# Supplementary Note: Substitutions in a Two-Helix Interface on a Bacillota DNA Ligase

## The histidine site

A histidine on the surface of an ATP-dependent DNA ligase from Bacillota marked the site studied here. In the starting model, three residues of an 83-residue minibinder touched it. The target sequence shown may be a single domain of the enzyme.

Target: MPGARSRDWLKVKRRSEMLAVVVGYTNPTGRPGGLLLGAYRDGRLRYIGRVGSGLSGADLAAIRHHLPSGPCPLAEIPRLRERFGGDPGPVVWVEPLLTVRVSFTEWTEEGRLRDPVVVGFSAEPPEAAVIP

Starting binder: RRRERRRRRRERRRELRRAFREFRREFEELRRNGDLTPEQRRRLRRFERVLGLLSDIGKRLLAESDDPEEREEFRIALERLAQ

Predicted structure:
């Protein structure tokens, strides 16, 4: 009897992990949104993608409550439409105070994280979140 | 599956406790250094804000834990933040 669920090549798919700074959040109509992430290159905070996986609505509520909103902290205002992500919805930018650890499969050609998942919160300062 | 989700939640709680200890250690070291520069004061205010955020997330994660010992450890840690 064949093992219909065995896909051995899927078991070796590797994910990278990095430190990222929360630079904002989205709040699509009727649902909790995700986090907008940045990381430093050459001392400038650059956008590296949006993550919705690995977060609860309560996580997002705590972030909204504690992180002051304000002008976009990124060195350049990013194009938020992504080939694979669709319309991000309304955006609120926040002071770049909080870091998170995020896993992902690869970097896209546009310098964004593919398939990102938040794996934890971090005590590291924002300056430690650097693009490799 | 439900089992993988519970494993992820336990891991997140461990990471949060680690982050809490690191923040508290760095915060205390900053305060011990005497008079603070304006930059050090900004860093201190950042630490206080992030600790507040982590405390709120920690309270929610505490309510999700079914381990009495873990719950008590988190409760004590959260009370120390209020000081």
């Amino acid at each position: 009897m064949p093992g219909a669920r065995s896909r051995d090549w899927l078991k070796v798919k590797r994910r990278s992990e990095m430190l990222a700074v929360v630079v904002g959040y989205t709040n699509p109509t009727g649902r909790p949104g995700g986090l907008l992430l940045g990381a430093y290159r050459d001392g400038r905070l650059r956008y590296i993608g949006r993550v919705g996986s690995g977060l609860s609505g309560a996580d997002l509520a705590a972030i909204r409550h504690h992180l002051p909103s304000g002008p976009c902290p990124l060195a350049e205002i990013p194009r938020l439409r992504e080939r694979f992500g669709g319309d991000p919805g309304p955006v609120v930018w926040v002071e770049p105070l909080l870091t998170v650890r995020v896993s992902f499969t690869e970097w896209t050609e546009e310098g964004r994280l593919r398939d990102p998942v938040v794996v934890g919160f971090s005590a590291e300062p924002p300056e430690a979140a650097v693009i490799p | 599956r439900r089992r993988e989700r519970r494993r992820r939640r336990r891991e997140r709680r461990r990471e949060l406790r680690r982050a809490f200890r690191e923040f508290r250690r760095e915060f205390e070291e900053l305060r011990r250094n005497g008079d603070l520069t304006p930059e050090q004061r900004r860093r201190l205010r950042r630490f206080e804000r992030v600790l507040g955020l982590l405390s709120d997330i920690g309270k929610r994660l505490l309510a999700e834990s079914d381990d009495p010992e873990e719950r008590e450890e988190f409760r004590i840690a959260l009370e120390r933040l209020a000081q």

Structures and binding effects alike were computed, the latter from a structure prediction model's scoring of the interface; nothing was measured.

That histidine is the target's H66. The binder reached it from helix 2, through a backbone hydrogen bond from G52, packing by L53, and both a hydrogen bond and packing by D56. Helix 2 also placed R46 and R49 at the target's L97, I57 against A62 and F121, and R60 against A58. Helix 1 contributed a salt bridge from R12 to the target's D59 and packing of F23 on A123. Each design below was made from the running best, the best design up to that point.

## Helix 2 along P68 and L97

The first design carried F23→M/R49→A/R60→E. Under these substitutions, binding to the target was predicted to be worse, and the starting design was kept. Beforehand, F23 packed on the target's A123, R49 on P68 and L97, and R60 on A58. The model gave no dependable placement for the new side chains, so the loss could not be traced to any one of them.

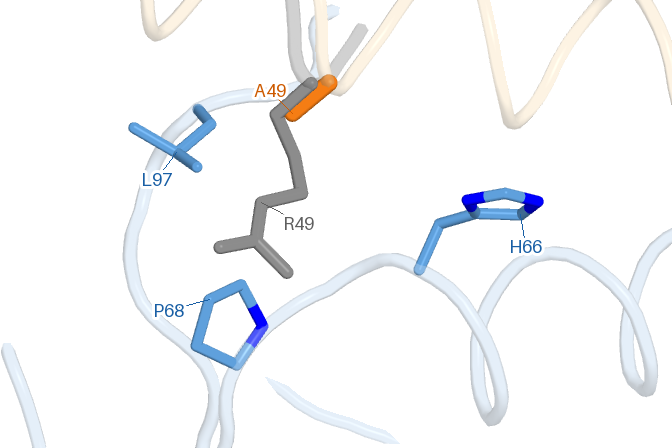
R49→A in close-up, with the old side chain gray, the new one orange and the target's H66, P68 and L97 blue. Each close-up shows one of several predicted models, with close polar atoms joined by dashes; the description keeps to bonds found in a majority of the models.

The next design combined R46→K/L54→R. Against the running best, it likely lost on binding, and by a large margin; it was not carried forward. R46 had hydrogen-bonded to the backbone of the target's L97 and packed on L97, P125 and P126, while L54 lay only loosely near F121. Again the predicted pose was too uncertain to show what replaced these contacts. Lysine keeps the positive charge of arginine but offers fewer hydrogen-bonding groups, which may have contributed.

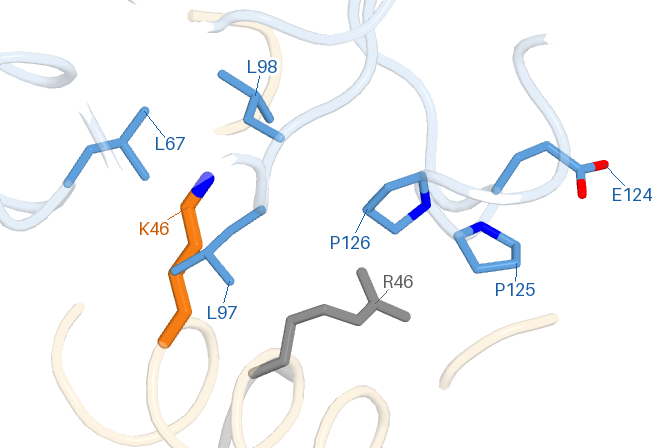
R46→K laid onto the earlier design's pose, near the target's L67, L97, L98, E124, P125 and P126.

A third design joined F23→L/R49→I/G52→D. Following these substitutions, the binder was predicted to bind the target more strongly, and it became the running best. L23 still packed on the target's A123, and I49 covered the same P68 and L97 that R49 had. D52 gave up the backbone hydrogen bond to H66 and kept only a loose contact there. Elsewhere, the binder's R45 formed a salt bridge with the target's E95, and R46 gained a hydrogen bond to the backbone of E124. A greasy isoleucine plausibly suits proline and leucine, but the three changes were not separated.

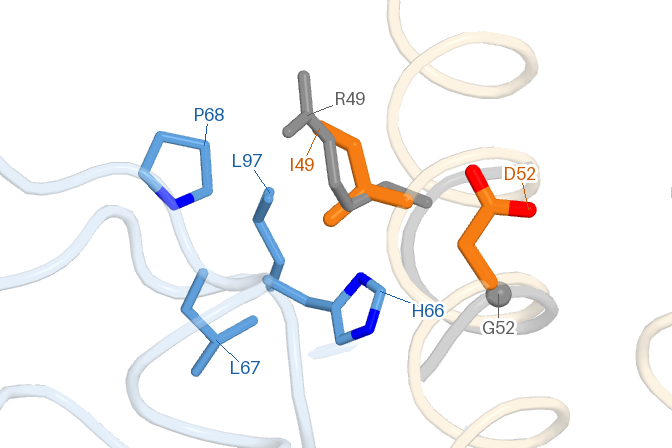
R49→I and G52→D near the target's H66, L67, P68 and L97.

## Helix 1 at A123 and D59

L23→A was then made alone. Under this substitution, binding to the target was predicted to be better, and A23 was carried forward. The contacts do not explain why: the packing on the target's A123 loosened, the salt bridge from the binder's E15 to R101 disappeared, and V50 no longer packed on L97. All that can be said is that a large side chain at position 23 did not appear necessary.

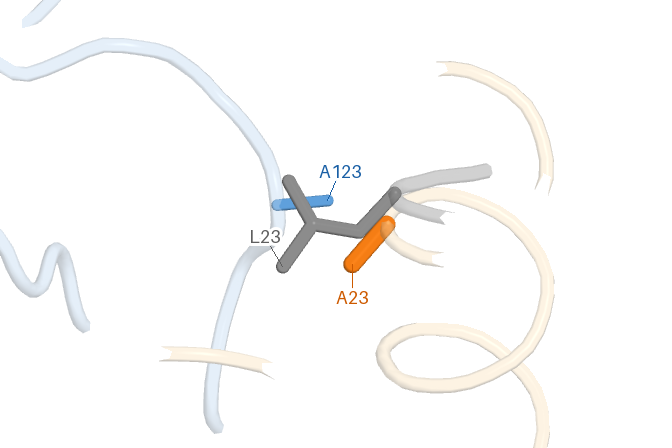
L23→A beside the target's A123.

R12→Q/A19→N/I49→L followed. Against the running best, this design likely lost heavily on binding, and it was set aside. Q12 lost the salt bridge to the target's D59 and only grazed G54 and V119. N19 sat loosely where A19 had packed on F121 and S122, and L49 held P68 but not L97. R46 also lost its hydrogen bond to the L97 backbone, and both D56 and I57 came away from A62. Glutamine is uncharged and cannot form a salt bridge with D59, a probable part of the loss.

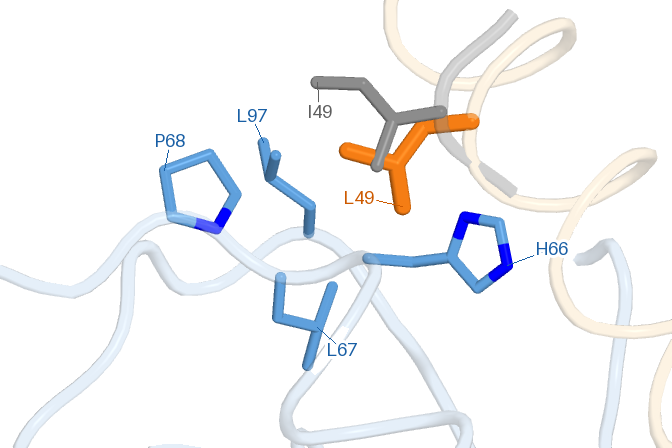
I49→L near the target's H66, L67, P68 and L97.

## Helix 2 from P126 to H66

The next design held R46→K/D52→G/R60→H. Following these substitutions, the binder was predicted to bind the target more weakly, and the running best stood. R46 had hydrogen-bonded to the backbones of the target's L97, A123 and E124 and packed on L97 and P126; K46 kept only the packing on L97. G52 restored the backbone hydrogen bond to H66, and H60 still packed on A58. I49 gained packing on H66 and V50 on L97, while D56 left A62. Lysine's smaller hydrogen-bonding capacity probably mattered, although three changes were made together.

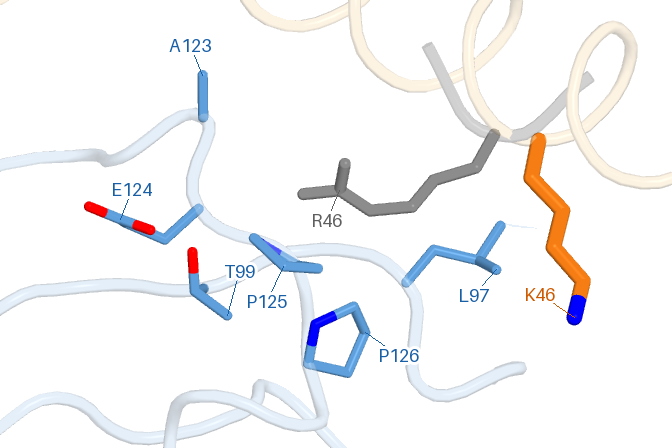
R46→K near the target's L97, T99, A123, E124, P125 and P126.

I49→R was tested by itself. Under this substitution, binding to the target was predicted to be worse, so I49 was retained. R49 still packed on the target's P68 but lost L97, which V50 now contacted instead. The salt bridge between the binder's R45 and the target's E95 was lost, as were the hydrogen bonds from R46 to the backbones of L97 and A123. A charged side chain was probably a poorer partner for this nonpolar patch than isoleucine.

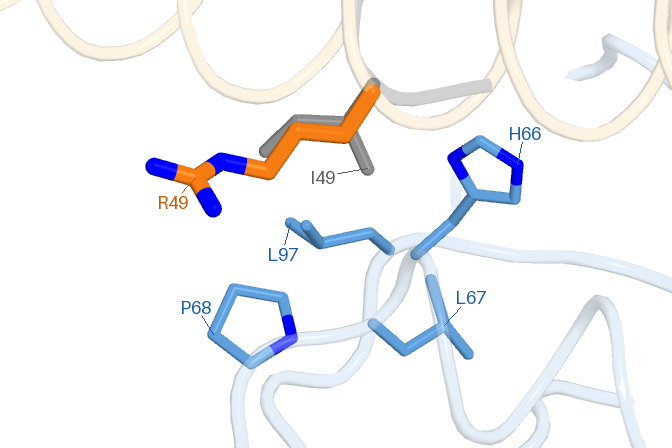
I49→R near the target's H66, L67, P68 and L97.

D56→S was also a lone substitution. Against the running best, it likely lost on binding, and D56 stayed. D56 had hydrogen-bonded to the target's H66 and packed on H66 and A62; S56 made only loose contact with either. A19 gained packing on A123. Serine is smaller and uncharged, which may explain its weaker hold on H66.

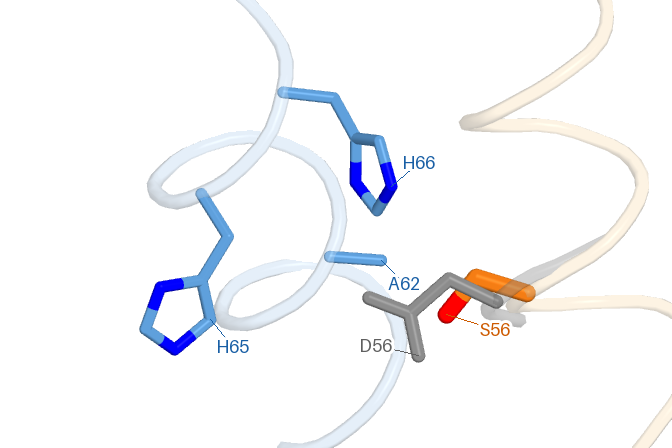
D56→S near the target's A62, H65 and H66.

## The end of helix 2 at A58

The following design combined R2→P/N33→K/R60→H. Following these substitutions, the binder was predicted to bind the target more strongly, and all three were carried forward. Position 2, in helix 1, and position 33, in the loop, had no steady target contact before or after. H60 packed on the target's A58 just as R60 had, and D56 lost its packing on A62. Nothing in these contacts accounts for the gain, and no single substitution can be credited.

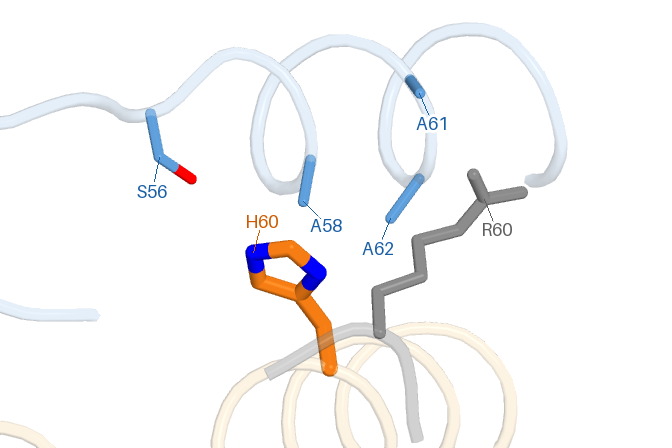
R60→H near the target's S56, A58, A61 and A62.

## E17 and the hydrophobic patch around A62

E11→R/L53→F changed both helices. Under this pair, binding to the target was predicted to be better, and it became the running best. E11 had no steady target contact; R11 formed a salt bridge with the target's E17 and packed on V119, though it also lay near the like-charged R101. F53 kept L53's packing on A62, I63, H66 and L98, exchanging L67 for F121. E15 now packed on G120, I57 moved from A62 to D59, and L54 left F121. The opposite charges of R11 and E17 offer one plausible reason, but the pair was not split.

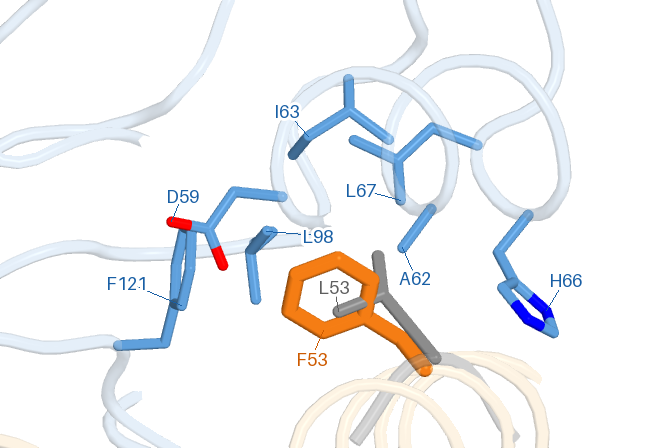
L53→F near the target's D59, A62, I63, H66, L67, L98 and F121.

## The corner formed by G54 and D59

R12→D reversed a charge. Against the running best, it likely lost on binding, and by a large margin; R12 was kept. R12 had formed a salt bridge with the target's D59 and a hydrogen bond to the backbone of G54. D12 only skimmed V119 and G120. The binder's R8 took up the G54 backbone, but packing by R11 on V119, E15 on G120 and E22 on A123 was lost. Repulsion between D12 and the like-charged D59 is a likely contributor.

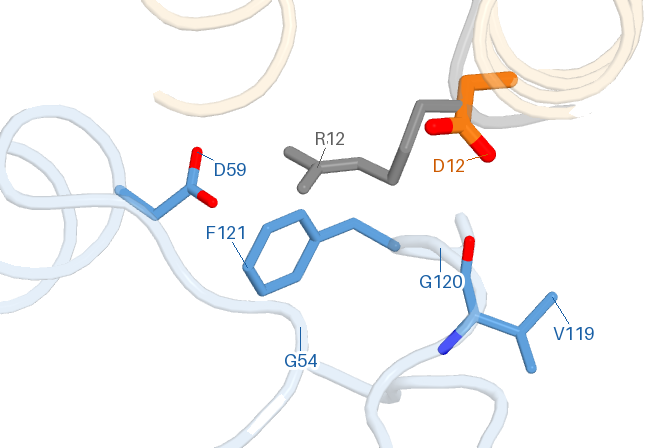
R12→D near the target's G54, D59, V119, G120 and F121.

Another design brought together R12→Y/E15→F/F47→K. Following these substitutions, the binder was predicted to bind the target far more weakly, and it was not adopted. Y12 packed on the target's G120 and F121 in place of R12's polar contacts, and F15 packed on R101, G120 and F121, where E15 had touched only G120. K47 lost a loose contact with A123. E22 also left A123, and R46 lost its hydrogen bonds to the backbones of L97 and A123. The added aromatic packing evidently did not compensate, perhaps because tyrosine cannot supply the positive charge facing D59.

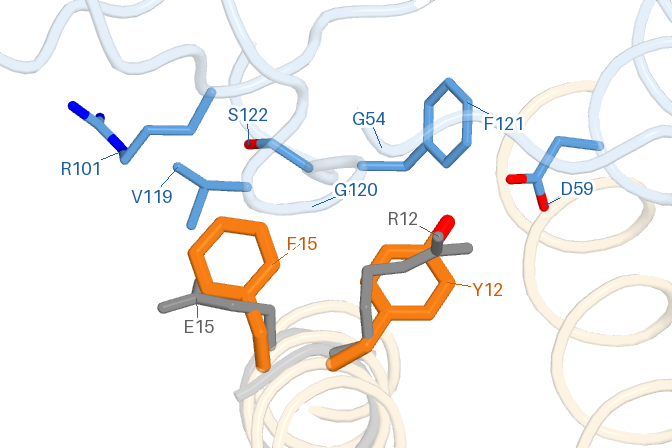
R12→Y and E15→F near the target's G54, D59, R101, V119, G120, F121 and S122.

## Both helices across the site

F53→A was made alone. Under this substitution, binding to the target was predicted to be far worse, and F53 remained. Of the five target residues that F53 packed on (A62, I63, H66, L98 and F121), A53 kept only H66. V50 picked up L98, D52 packed on H66 and L54 on F121, yet these gains did not make up the difference. Alanine is probably too small to cover this patch.

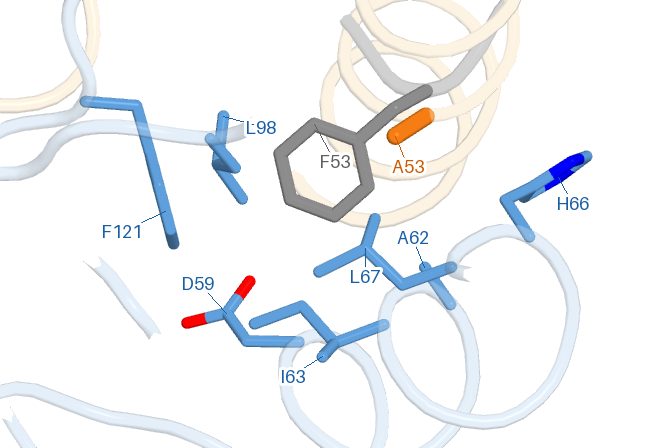
F53→A near the target's D59, A62, I63, H66, L67, L98 and F121.

R12→T/A19→L/I49→K came next. Against the running best, this design likely lost heavily on binding, and it was dropped. T12 had no steady target contact, so both the D59 salt bridge and the G54 backbone hydrogen bond were gone. L19 packed on A123 rather than S122, while K49 still packed on P68 and L97. I57 gained A62, but E15 and E22 lost G120 and A123. The missing charge at position 12 is a likely factor, though not an isolated one.

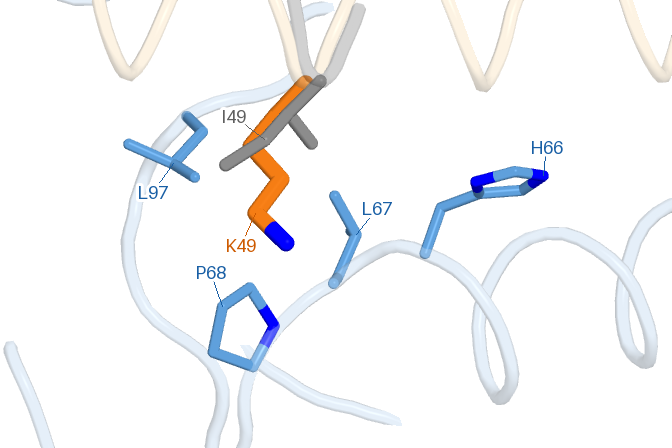
I49→K near the target's H66, L67, P68 and L97.

A further design carried R11→L/E22→K/D56→F. Following these substitutions, the binder was predicted to bind the target far more weakly, and the running best was unchanged. L11 had no steady target contact, losing the salt bridge to E17 and the packing on V119. K22 packed on A123 and also E124. F56 packed on A62 and H66 but lost D56's hydrogen bond to H66, and I57 exchanged F121 for A62. Leucine cannot pair with E17's charge, one possible reason among three changes.

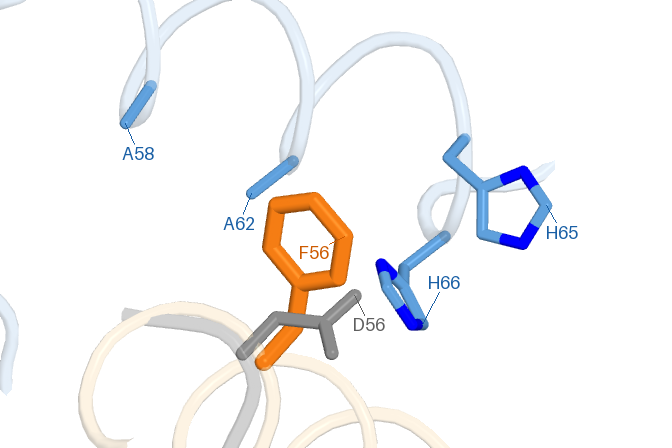
D56→F near the target's A58, A62, H65 and H66.

I57→L/H60→A was the next pair. Under these substitutions, binding to the target was predicted to be essentially unaffected, and the running best was kept. L57 packed on the target's D59 and F121 exactly as I57 had, whereas A60 only loosely touched A58. R18 came near the like-charged R101. Leucine and isoleucine are similar in size and polarity, consistent with the small effect.

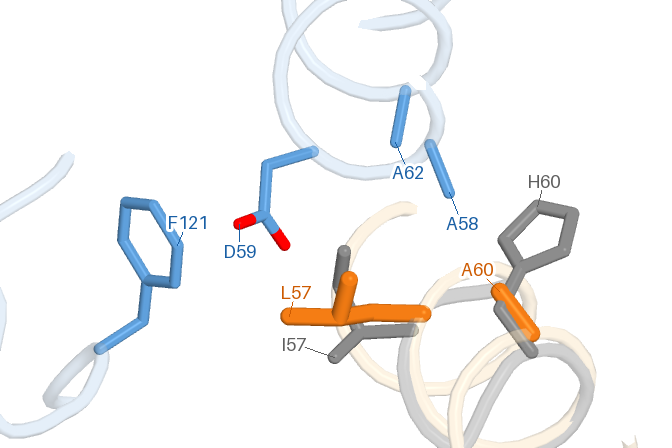
I57→L and H60→A near the target's A58, D59, A62 and F121.

The overall best was therefore the design that introduced E11→R/L53→F, which also carried L23→A, R49→I, G52→D, R2→P, N33→K and R60→H. Its binding was predicted to be far better than that of the starting design, with a confidently modelled interface.

Final binder: RPRERRRRRRRRRRELRRAFREARREFEELRRKGDLTPEQRRRLRRFEIVLDFLSDIGKHLLAESDDPEEREEFRIALERLAQ

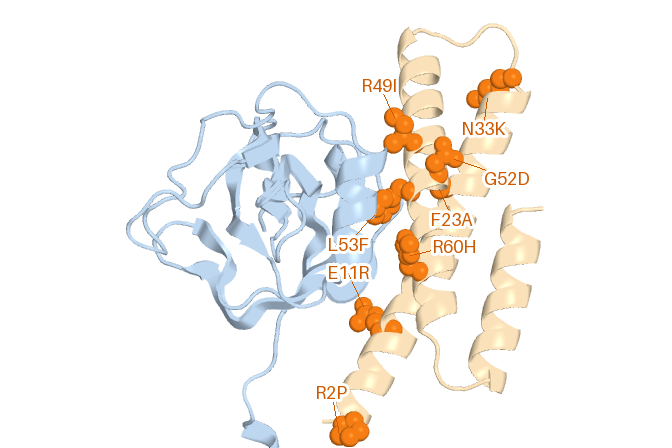
The whole final complex, target pale blue and binder pale orange, with side chains that differ from the start shown as orange spheres.

## What this target wants from a binder

The predictions favor a positively charged arginine at binder position 12, facing the target's D59 and the G54 backbone. Aspartate alone was far worse there, and glutamine, tyrosine and threonine each appeared in designs that lost heavily. Arginine also looks preferable at position 46, where it reaches the backbones of L97, A123 and E124; lysine lost ground twice, both times in company.

Position 53 calls for a large hydrophobic side chain against A62, I63, H66, L98 and F121. Alanine was clearly too little, while phenylalanine's advantage over leucine was never isolated. At position 49, isoleucine is favored over arginine beside P68 and L97; alanine, leucine and lysine there appeared only in losing combinations. Aspartate at position 56 is favored over serine for H66, and phenylalanine did not rescue the group it came in.

Arginine at position 11 is a reasonable partner for E17, though untested alone. Position 23 favors alanine over leucine, for reasons the contacts leave open. Positions 57 and 60 seem more forgiving: leucine and alanine there, together, changed little. Position 52 remains unresolved, since aspartate and glycine were compared only alongside other changes.

The main things to avoid are negative charge facing D59, loss of bulk at position 53, and trading the polar contacts to D59 or H66 for packing alone.